# Nanobody design against a JAB domain-containing protein

Target, a bacterial JAB domain-containing protein: MIVTPEERRAIEQQAVAEYPYEACGVIMTRGRERRLLRCRNAQNELHARDPHRFPRDGRTAYRIDDADRLRMIRLEQDGWSVAVIYHSHVDAGAYFSATDRQQALLQGEPLYPDVTYLVVSVVDRRVAGAAAFRWDPAARDFVPVPLGEPWAGPPAPPAPVERPGERR

Starting nanobody: QVQLAESGGGLVQPGGSLRLSCSASGGIVDFLGMGWYRQAPGKQRELVASIMRGKTDITNYADSVKGRFTISRDNVEKRVYLEMNNLKPEDTAVYYCNAFIYLADYWGQGTQVTVSS

Structure prediction before any mutation:
Amino acid sequence: MIVTPEERRAIEQQAVAEYPYEACGVIMTRGRERRLLRCRNAQNELHARDPHRFPRDGRTAYRIDDADRLRMIRLEQDGWSVAVIYHSHVDAGAYFSATDRQQALLQGEPLYPDVTYLVVSVVDRRVAGAAAFRWDPAARDFVPVPLGEPWAGPPAPPAPVERPGERR
Amino acid sequence: QVQLAESGGGLVQPGGSLRLSCSASGGIVDFLGMGWYRQAPGKQRELVASIMRGKTDITNYADSVKGRFTISRDNVEKRVYLEMNNLKPEDTAVYYCNAFIYLADYWGQGTQVTVSS
């Protein structure tokens, strides 16, 4: 099980509430214990402060802020591990974009080989779907993994839609 | 606020050695991965070496430095080092420390390494 029903509801609420900006966060585990950390997306501040380094704003990119990352570090020191990293796509499908892939790799090696990436699609302020992805060492790429029941009503778009800022 | 600081740069003769060090302030002491990049005048920034935390650490090197440079991590002092041996004039550059944790990277201000006779 990638997310519990309670975690799904909280993630959906966050993603809708933060529209038209990307929501982000993590699910951490310790044994059978689970903890959802809904994180602040610092991308708008970074874009405003340094648009050369951060050319996209929070509509097409996310960055978990430093305070939330410090919380995650302290939890790891207390035996927690990151199991799920999630973010939302705004007015786009639930696919693993080229930018998402680039952020998950360092020189072609996965930064988090055991983590599940969850992408939640929010279109017109409503959750339109979700997809999960994991690193497959044999394929040397991220592959979709089953989420169970669909996160929103349908339909099933035939292919992912690229967000406007991702080709820059 | 997390900040990285490089040290150990300087002027050295060809064939000489330097050790670069990178430390962090602002509360983060364990990074998932760290690396060294360099940029010579008029050139693009390029990866020199990286080290990723795992059950055993995973290191990678640019072809131009393999066998001459060694990246290492000191878990007691919470530092990352780049040992640079048999330095050549083409190693002249500003060297930047880079660190990764939780889908974000951090960069230092850079330290100059100059290799000249």

The target site combined a helical stretch from Asp66 to Gln77, strand residues including Val82, Ile85 and Tyr117, and a helix-and-loop segment from Gln103 to Pro113. Numbering is sequential along each chain and follows no antibody scheme.

All structures and outcomes here were computed, and none was checked by experiment. The starting nanobody, which served as the first running best, could not be placed reliably on the target.

## 1. L103F

For L103F, in CDR3, the computed result was weaker binding to the target. A branched aliphatic side chain became a larger aromatic one, but neither version had a dependable pose, so contacts could not explain the loss.

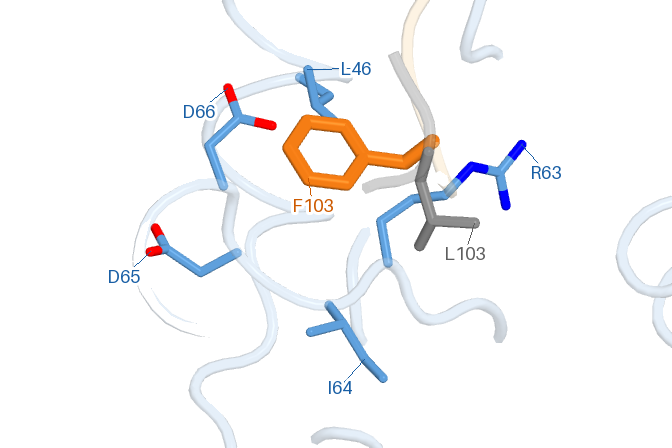
L103F near target Leu46, Arg63, Ile64 and Asp66, with the old side chain gray, the new one orange and target residues blue. In every panel, a dashed line is a polar contact in that particular model; the text goes by what most predictions agree on, which may be fewer bonds.

## 2. K55L

In the prediction, K55L rendered the binder less sticky toward the target. The change replaced a positive charge in CDR2 with a hydrophobic group. Whether either side chain reached the target remained uncertain, and Lys55 stayed.

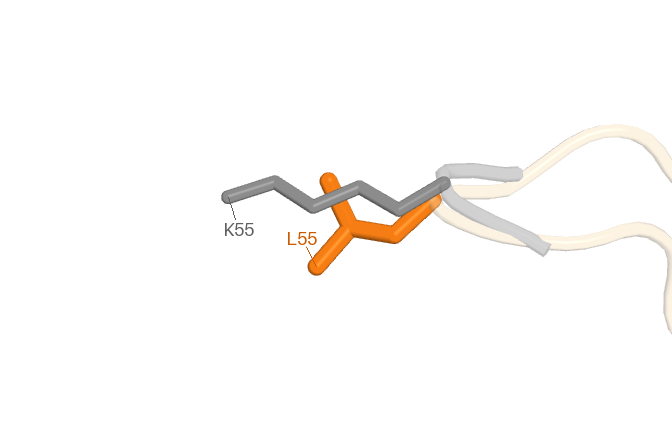
K55L, with the old binder laid onto the new pose and no target residue close enough to draw.

## 3. S50I, I101V and L103F

The variant with S50I, I101V and L103F was predicted to be a weaker binder than the running best. It lost a hydroxyl in CDR2, shortened one CDR3 side chain and enlarged another. Its placement was unresolved, and the loss could not be divided among the changes.

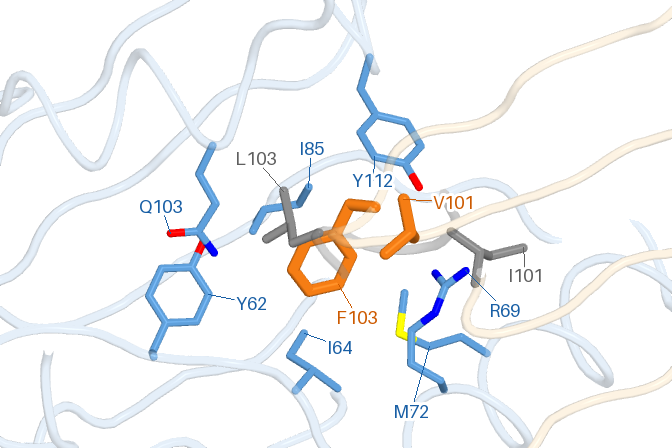
L103F and I101V among target Tyr62, Arg69, Met72, Ile85 and Tyr112.

## 4. I28Q

Against the target, I28Q made for a worse binder in the model. A hydrophobic CDR1 side chain gave way to a polar amide, with no trustworthy contacts for either. The binder kept Ile28.

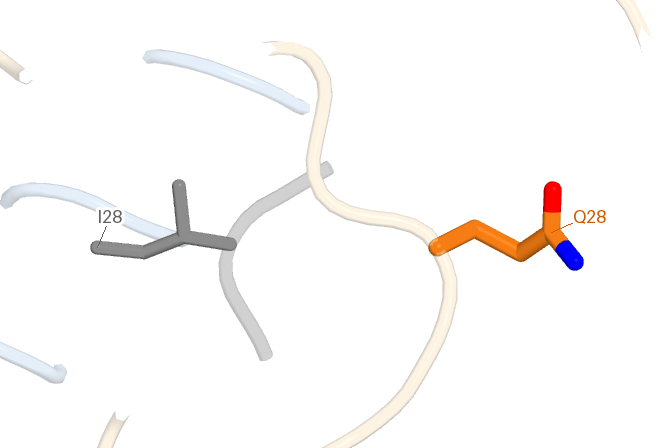
I28Q in overlaid binders, with no target residue near enough to show.

## 5. S50H and Y102K

The expected effect of S50H with Y102K on affinity was detrimental. The pair put an imidazole ring in CDR2 and traded a CDR3 aromatic for a flexible, positively charged chain. The binding mode stayed unclear, and either change could have been responsible.

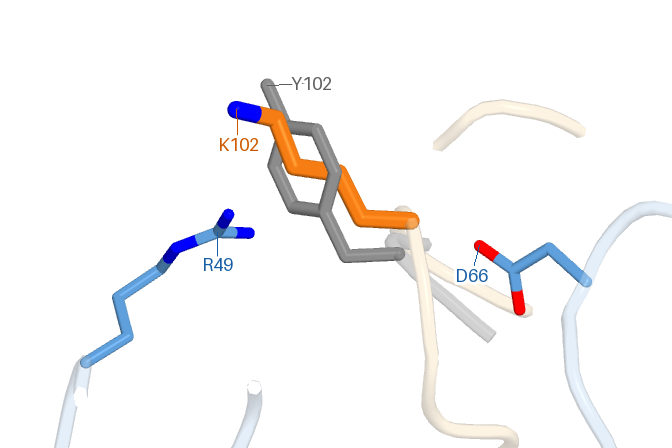
Y102K in overlaid binders, beside target Arg49 and Asp66.

## 6. A104Y

Weaker binding was computed for A104Y. Tyrosine needs far more room than the methyl group it replaced in CDR3, but without a settled pose, crowding was only a guess. The change was dropped.

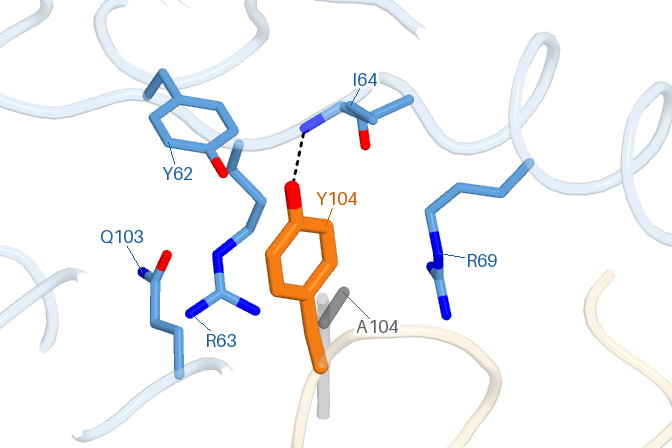
A104Y with target Tyr62, Arg63, Ile64, Arg69 and Gln103.

## 7. L103M and Y106Q

As modelled, L103M and Y106Q left the binder about as sticky as before. In CDR3, position 103 stayed hydrophobic but became more flexible, while position 106 exchanged its ring for an amide. No reliable interface emerged, and the running best stood.

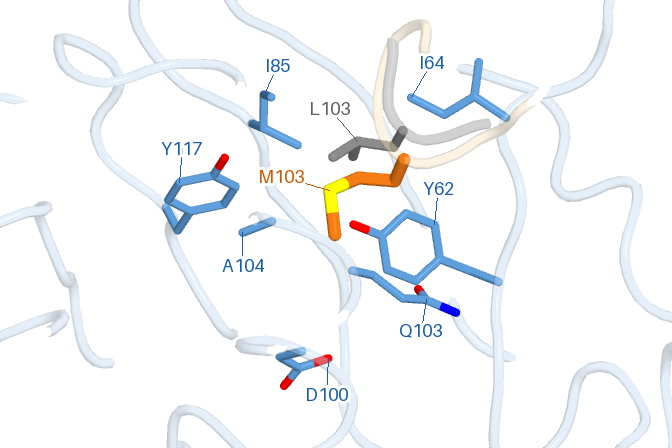
L103M among target Tyr62, Ile85, Gln103 and Tyr117.

## 8. I101Q

The I101Q variant was a weaker predicted binder than the running best. This suggested that hydrophobic character mattered at this CDR3 position, although the placement was too doubtful to identify a partner.

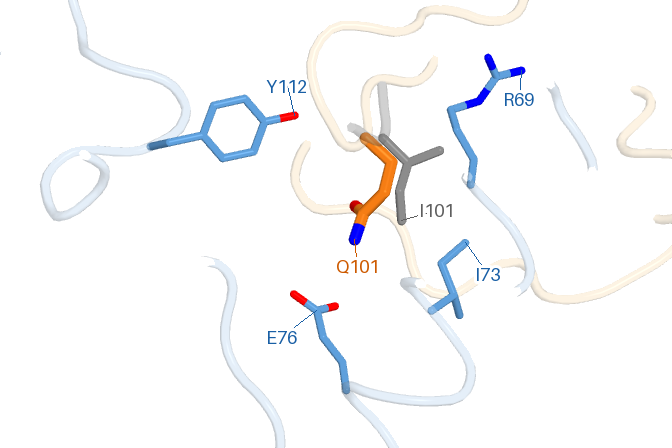
I101Q with target Arg69, Ile73, Glu76 and Tyr112.

## 9. G27S and L103Y

Together, G27S and L103Y made for a worse binder in the prediction. Serine allows less backbone freedom than the CDR1 glycine, and tyrosine brought a hydroxyl-bearing ring to CDR3. Their contacts could not be established, and neither was kept.

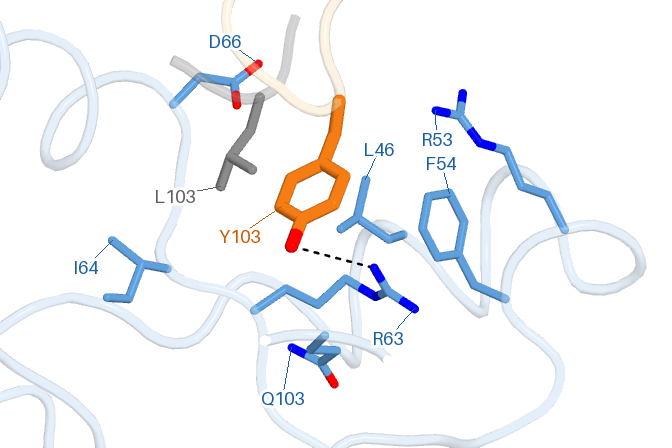
L103Y in overlaid binders, near target Leu46, Phe54, Arg63 and Ile64.

## 10. M52F, I101L and D105Q

The modelled effect of M52F, I101L and D105Q on affinity was unfavorable. The candidate added a ring to CDR2, while in CDR3 it moved a side-chain branch and removed a negative charge. Its uncertain pose offered no explanation.

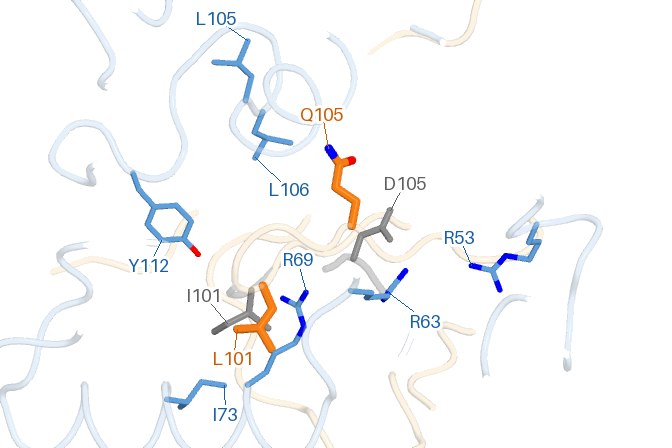
I101L and D105Q with target Arg63, Arg69, Ile73 and Tyr112.

## 11. I101K

For I101K, computed binding was weaker. Contacts were again undefined, but lysine and glutamine had now each fared worse on their own, consistent with a preference for a nonpolar side chain at binder position 101.

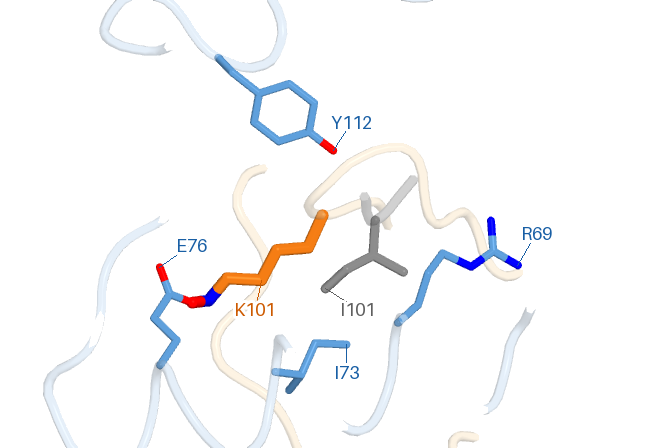
I101K beside target Arg69, Ile73, Glu76 and Tyr112.

## 12. G26V, L32G and L103I

G26V, L32G and L103I rendered the binder neither noticeably more nor less sticky in the model. CDR1 lost one glycine and gained another, while a CDR3 leucine became its isomer. With no settled pose, neutral changes could not be told from offsetting ones, and none was retained.

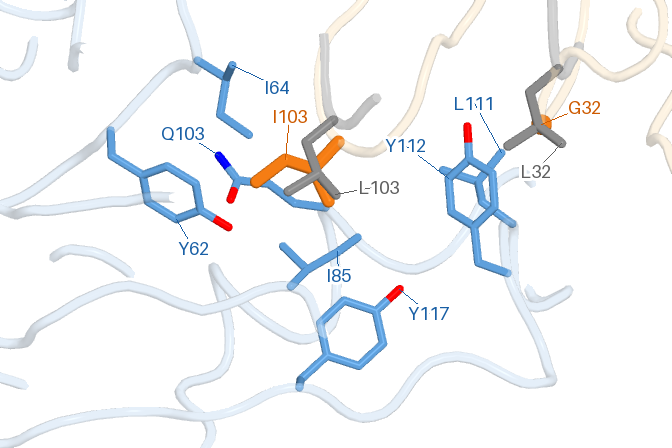
L103I and L32G with target Ile85, Leu111, Tyr112 and Tyr117.

## 13. Y102D

The Y102D variant was predicted to bind more weakly than the running best, still the starting nanobody. A short carboxylate replaced a broad CDR3 ring. Both candidates with a charge here had lost ground, hinting that the ring was useful, although neither had dependable contacts and Y102K was never tried alone.

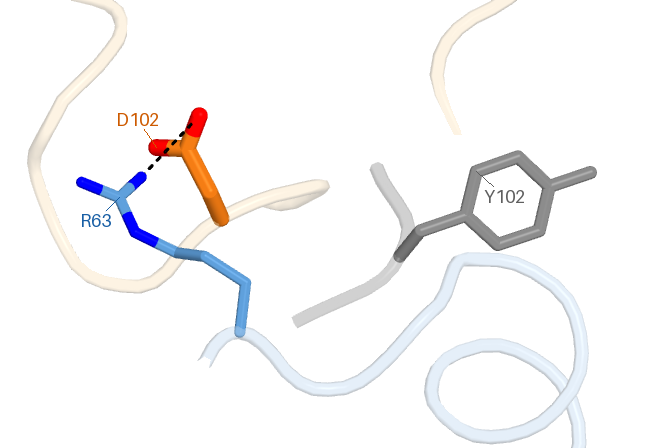
Y102D in overlaid binders, near target Arg63.

## 14. L32A

Against the target, L32A made for a better predicted binder. With Leu32 in CDR1 the nanobody had lacked a reliable placement, and with alanine it took up a definable pose. Ala32 itself made no lasting target contact, so the benefit was probably indirect, perhaps from giving the binder's loops room to settle.

Glycine here had brought no gain, but it had come with two other changes and also leaves the backbone more flexible. The L32A candidate became the running best.

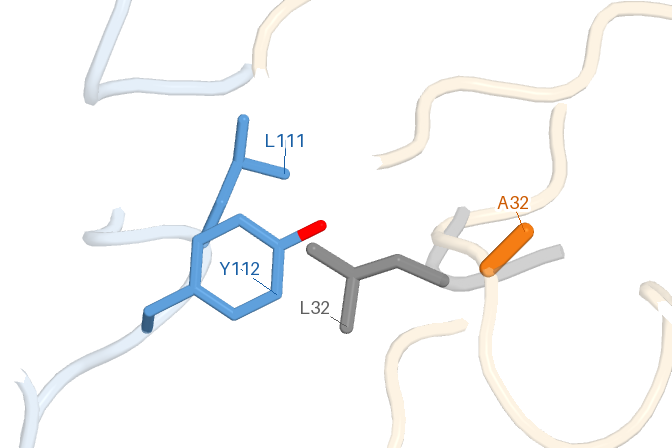
L32A with target Leu111 and Tyr112.

## 15. G54K

The expected effect of G54K on affinity was strongly beneficial. Neither glycine nor lysine at this CDR2 position held a steady contact with the target. Elsewhere, binder Arg53 came to rest against target Tyr112, while binder Phe31 lost touch with target Ile73.

Replacing glycine may have restricted the loop to a shape that presented the neighboring arginine to the aromatic ring. That was an inference, since no direct contact accounted for so large a gain. G54K was carried forward alongside L32A.

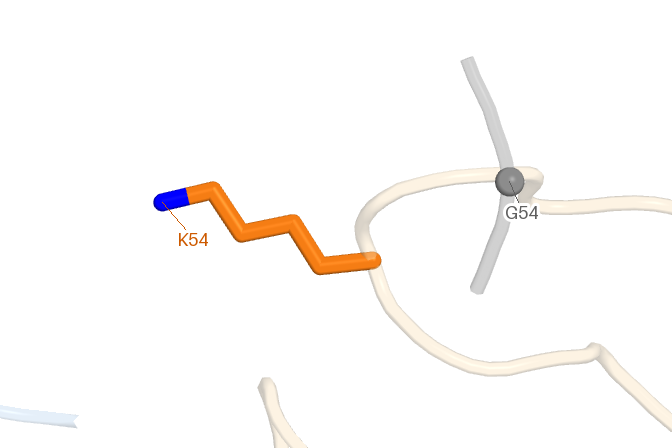
G54K in overlaid binders, with no target residue within drawing distance.

## 16. D30A and I101L

Weaker binding was computed for D30A with I101L. Binder position 30, in CDR1, had no persistent target partner before or after. In CDR3, Ile101 had lain against target Ile73. Leucine kept that contact and added both packing and a backbone hydrogen bond with target Arg69, while binder Phe31 regained target Ile73.

These added contacts did not explain the loss. Isoleucine branches closer to the backbone and may have supported the loop better, but leucine was never tried alone. The running best was unchanged.

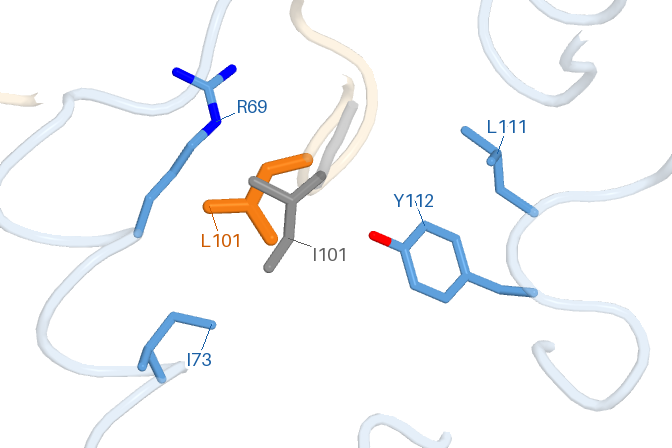
I101L with target Arg69, Ile73, Leu111 and Tyr112.

## 17. D30A, M52L and F100N

In the prediction, D30A, M52L and F100N rendered the binder stickier toward the target. Position 30 again had no steady partner. In CDR2, Met52 had touched target Leu106, Glu109 and Leu111, and the shorter leucine kept the first two. In CDR3, Phe100 had met target Gln103 and Leu111, and asparagine retained only Leu111.

New contacts formed elsewhere, with binder Phe31, Ser50 and Ile58 meeting target Ile73, Leu106 and Glu109, respectively. The shorter side chains may have let CDR2 sit closer to the target loop, though no single change could take the credit. All three were kept. The presence of D30A here also made I101L the likelier cause of the preceding loss.

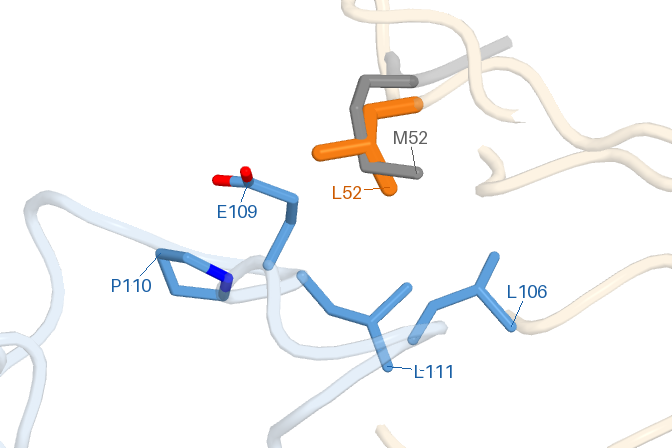
M52L beside target Leu106, Glu109, Pro110 and Leu111.

## 18. I58K and L103F

The variant with I58K and L103F was a stronger predicted binder than the running best. In CDR2, Ile58 had simply leaned on target Glu109. Lysine preserved that packing and added a salt bridge to the carboxylate. In CDR3, Leu103 had nestled among target Ile85, Gln103, Tyr112 and Tyr117. Phenylalanine kept these partners and reached target Ala104, plausibly filling a largely hydrophobic pocket more fully.

Nearby, binder Tyr102 exchanged target Val26 for Ile85, binder Ala104 exchanged target Arg63 for Arg69, and binder Asn100 lost target Leu111. Both changes were kept, although their shares of the gain were unknown. L103F alone had hurt the starting nanobody, so either its effect depended on the other changes or I58K outweighed it.

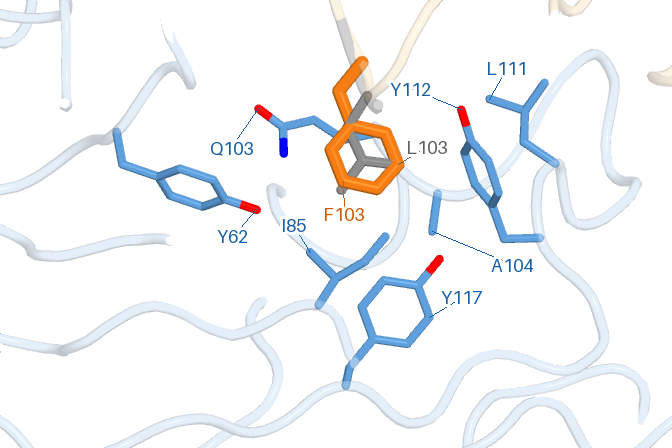
L103F among target Ile85, Gln103, Ala104, Tyr112 and Tyr117.

## The overall best design

Candidate 18 was the overall best, carrying D30A, L32A, M52L, G54K, I58K, F100N and L103F. It had a confidently modelled interface and was predicted to bind far better than the start.

Final sequence: QVQLAESGGGLVQPGGSLRLSCSASGGIVAFAGMGWYRQAPGKQRELVASILRKKTDKTNYADSVKGRFTISRDNVEKRVYLEMNNLKPEDTAVYYCNANIYFADYWGQGTQVTVSS

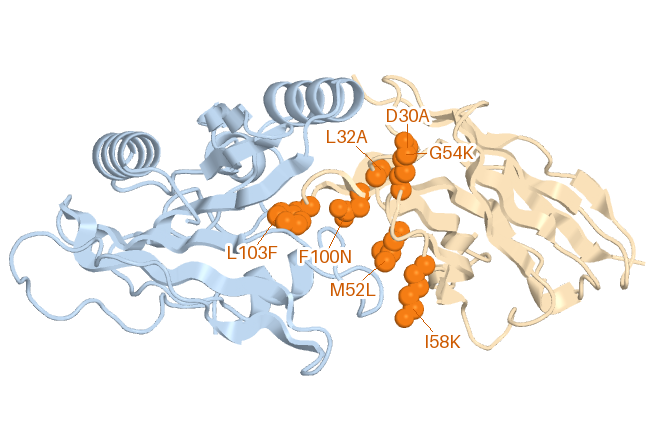
The final complex, with the target pale blue, the binder pale orange and side chains that differ from the start as orange spheres.

## What the target wants from a binder

The predictions favored a hydrophobic, aromatic CDR3. Binder Ile101 lay against target Arg69 and Ile73, with a backbone hydrogen bond to Arg69. Binder Tyr102 contacted target Met72, Val82, Ile85 and Tyr112 and hydrogen-bonded to Glu76. Binder Phe103 occupied the adjoining pocket, and Tyr106 hydrogen-bonded to target Asp66 and Arg69.

In CDR2, the favored design paired positive Arg53 and Lys58 with target Glu76 and Glu109, and set compact Ser50 and Leu52 against target Leu106. In CDR1, the backbones of Gly26 and Gly27 hydrogen-bonded to target Gln77, while nonpolar Ile28 and Phe31 covered the same helix. Alanine at binder position 32 and lysine at 54 each helped without a steady contact of their own.

The predictions argued against glutamine at binder position 28, glutamine or lysine at 101, aspartate at 102, leucine at 55 and tyrosine at 104. These cautions were less certain, because they came from candidates without a reliable pose.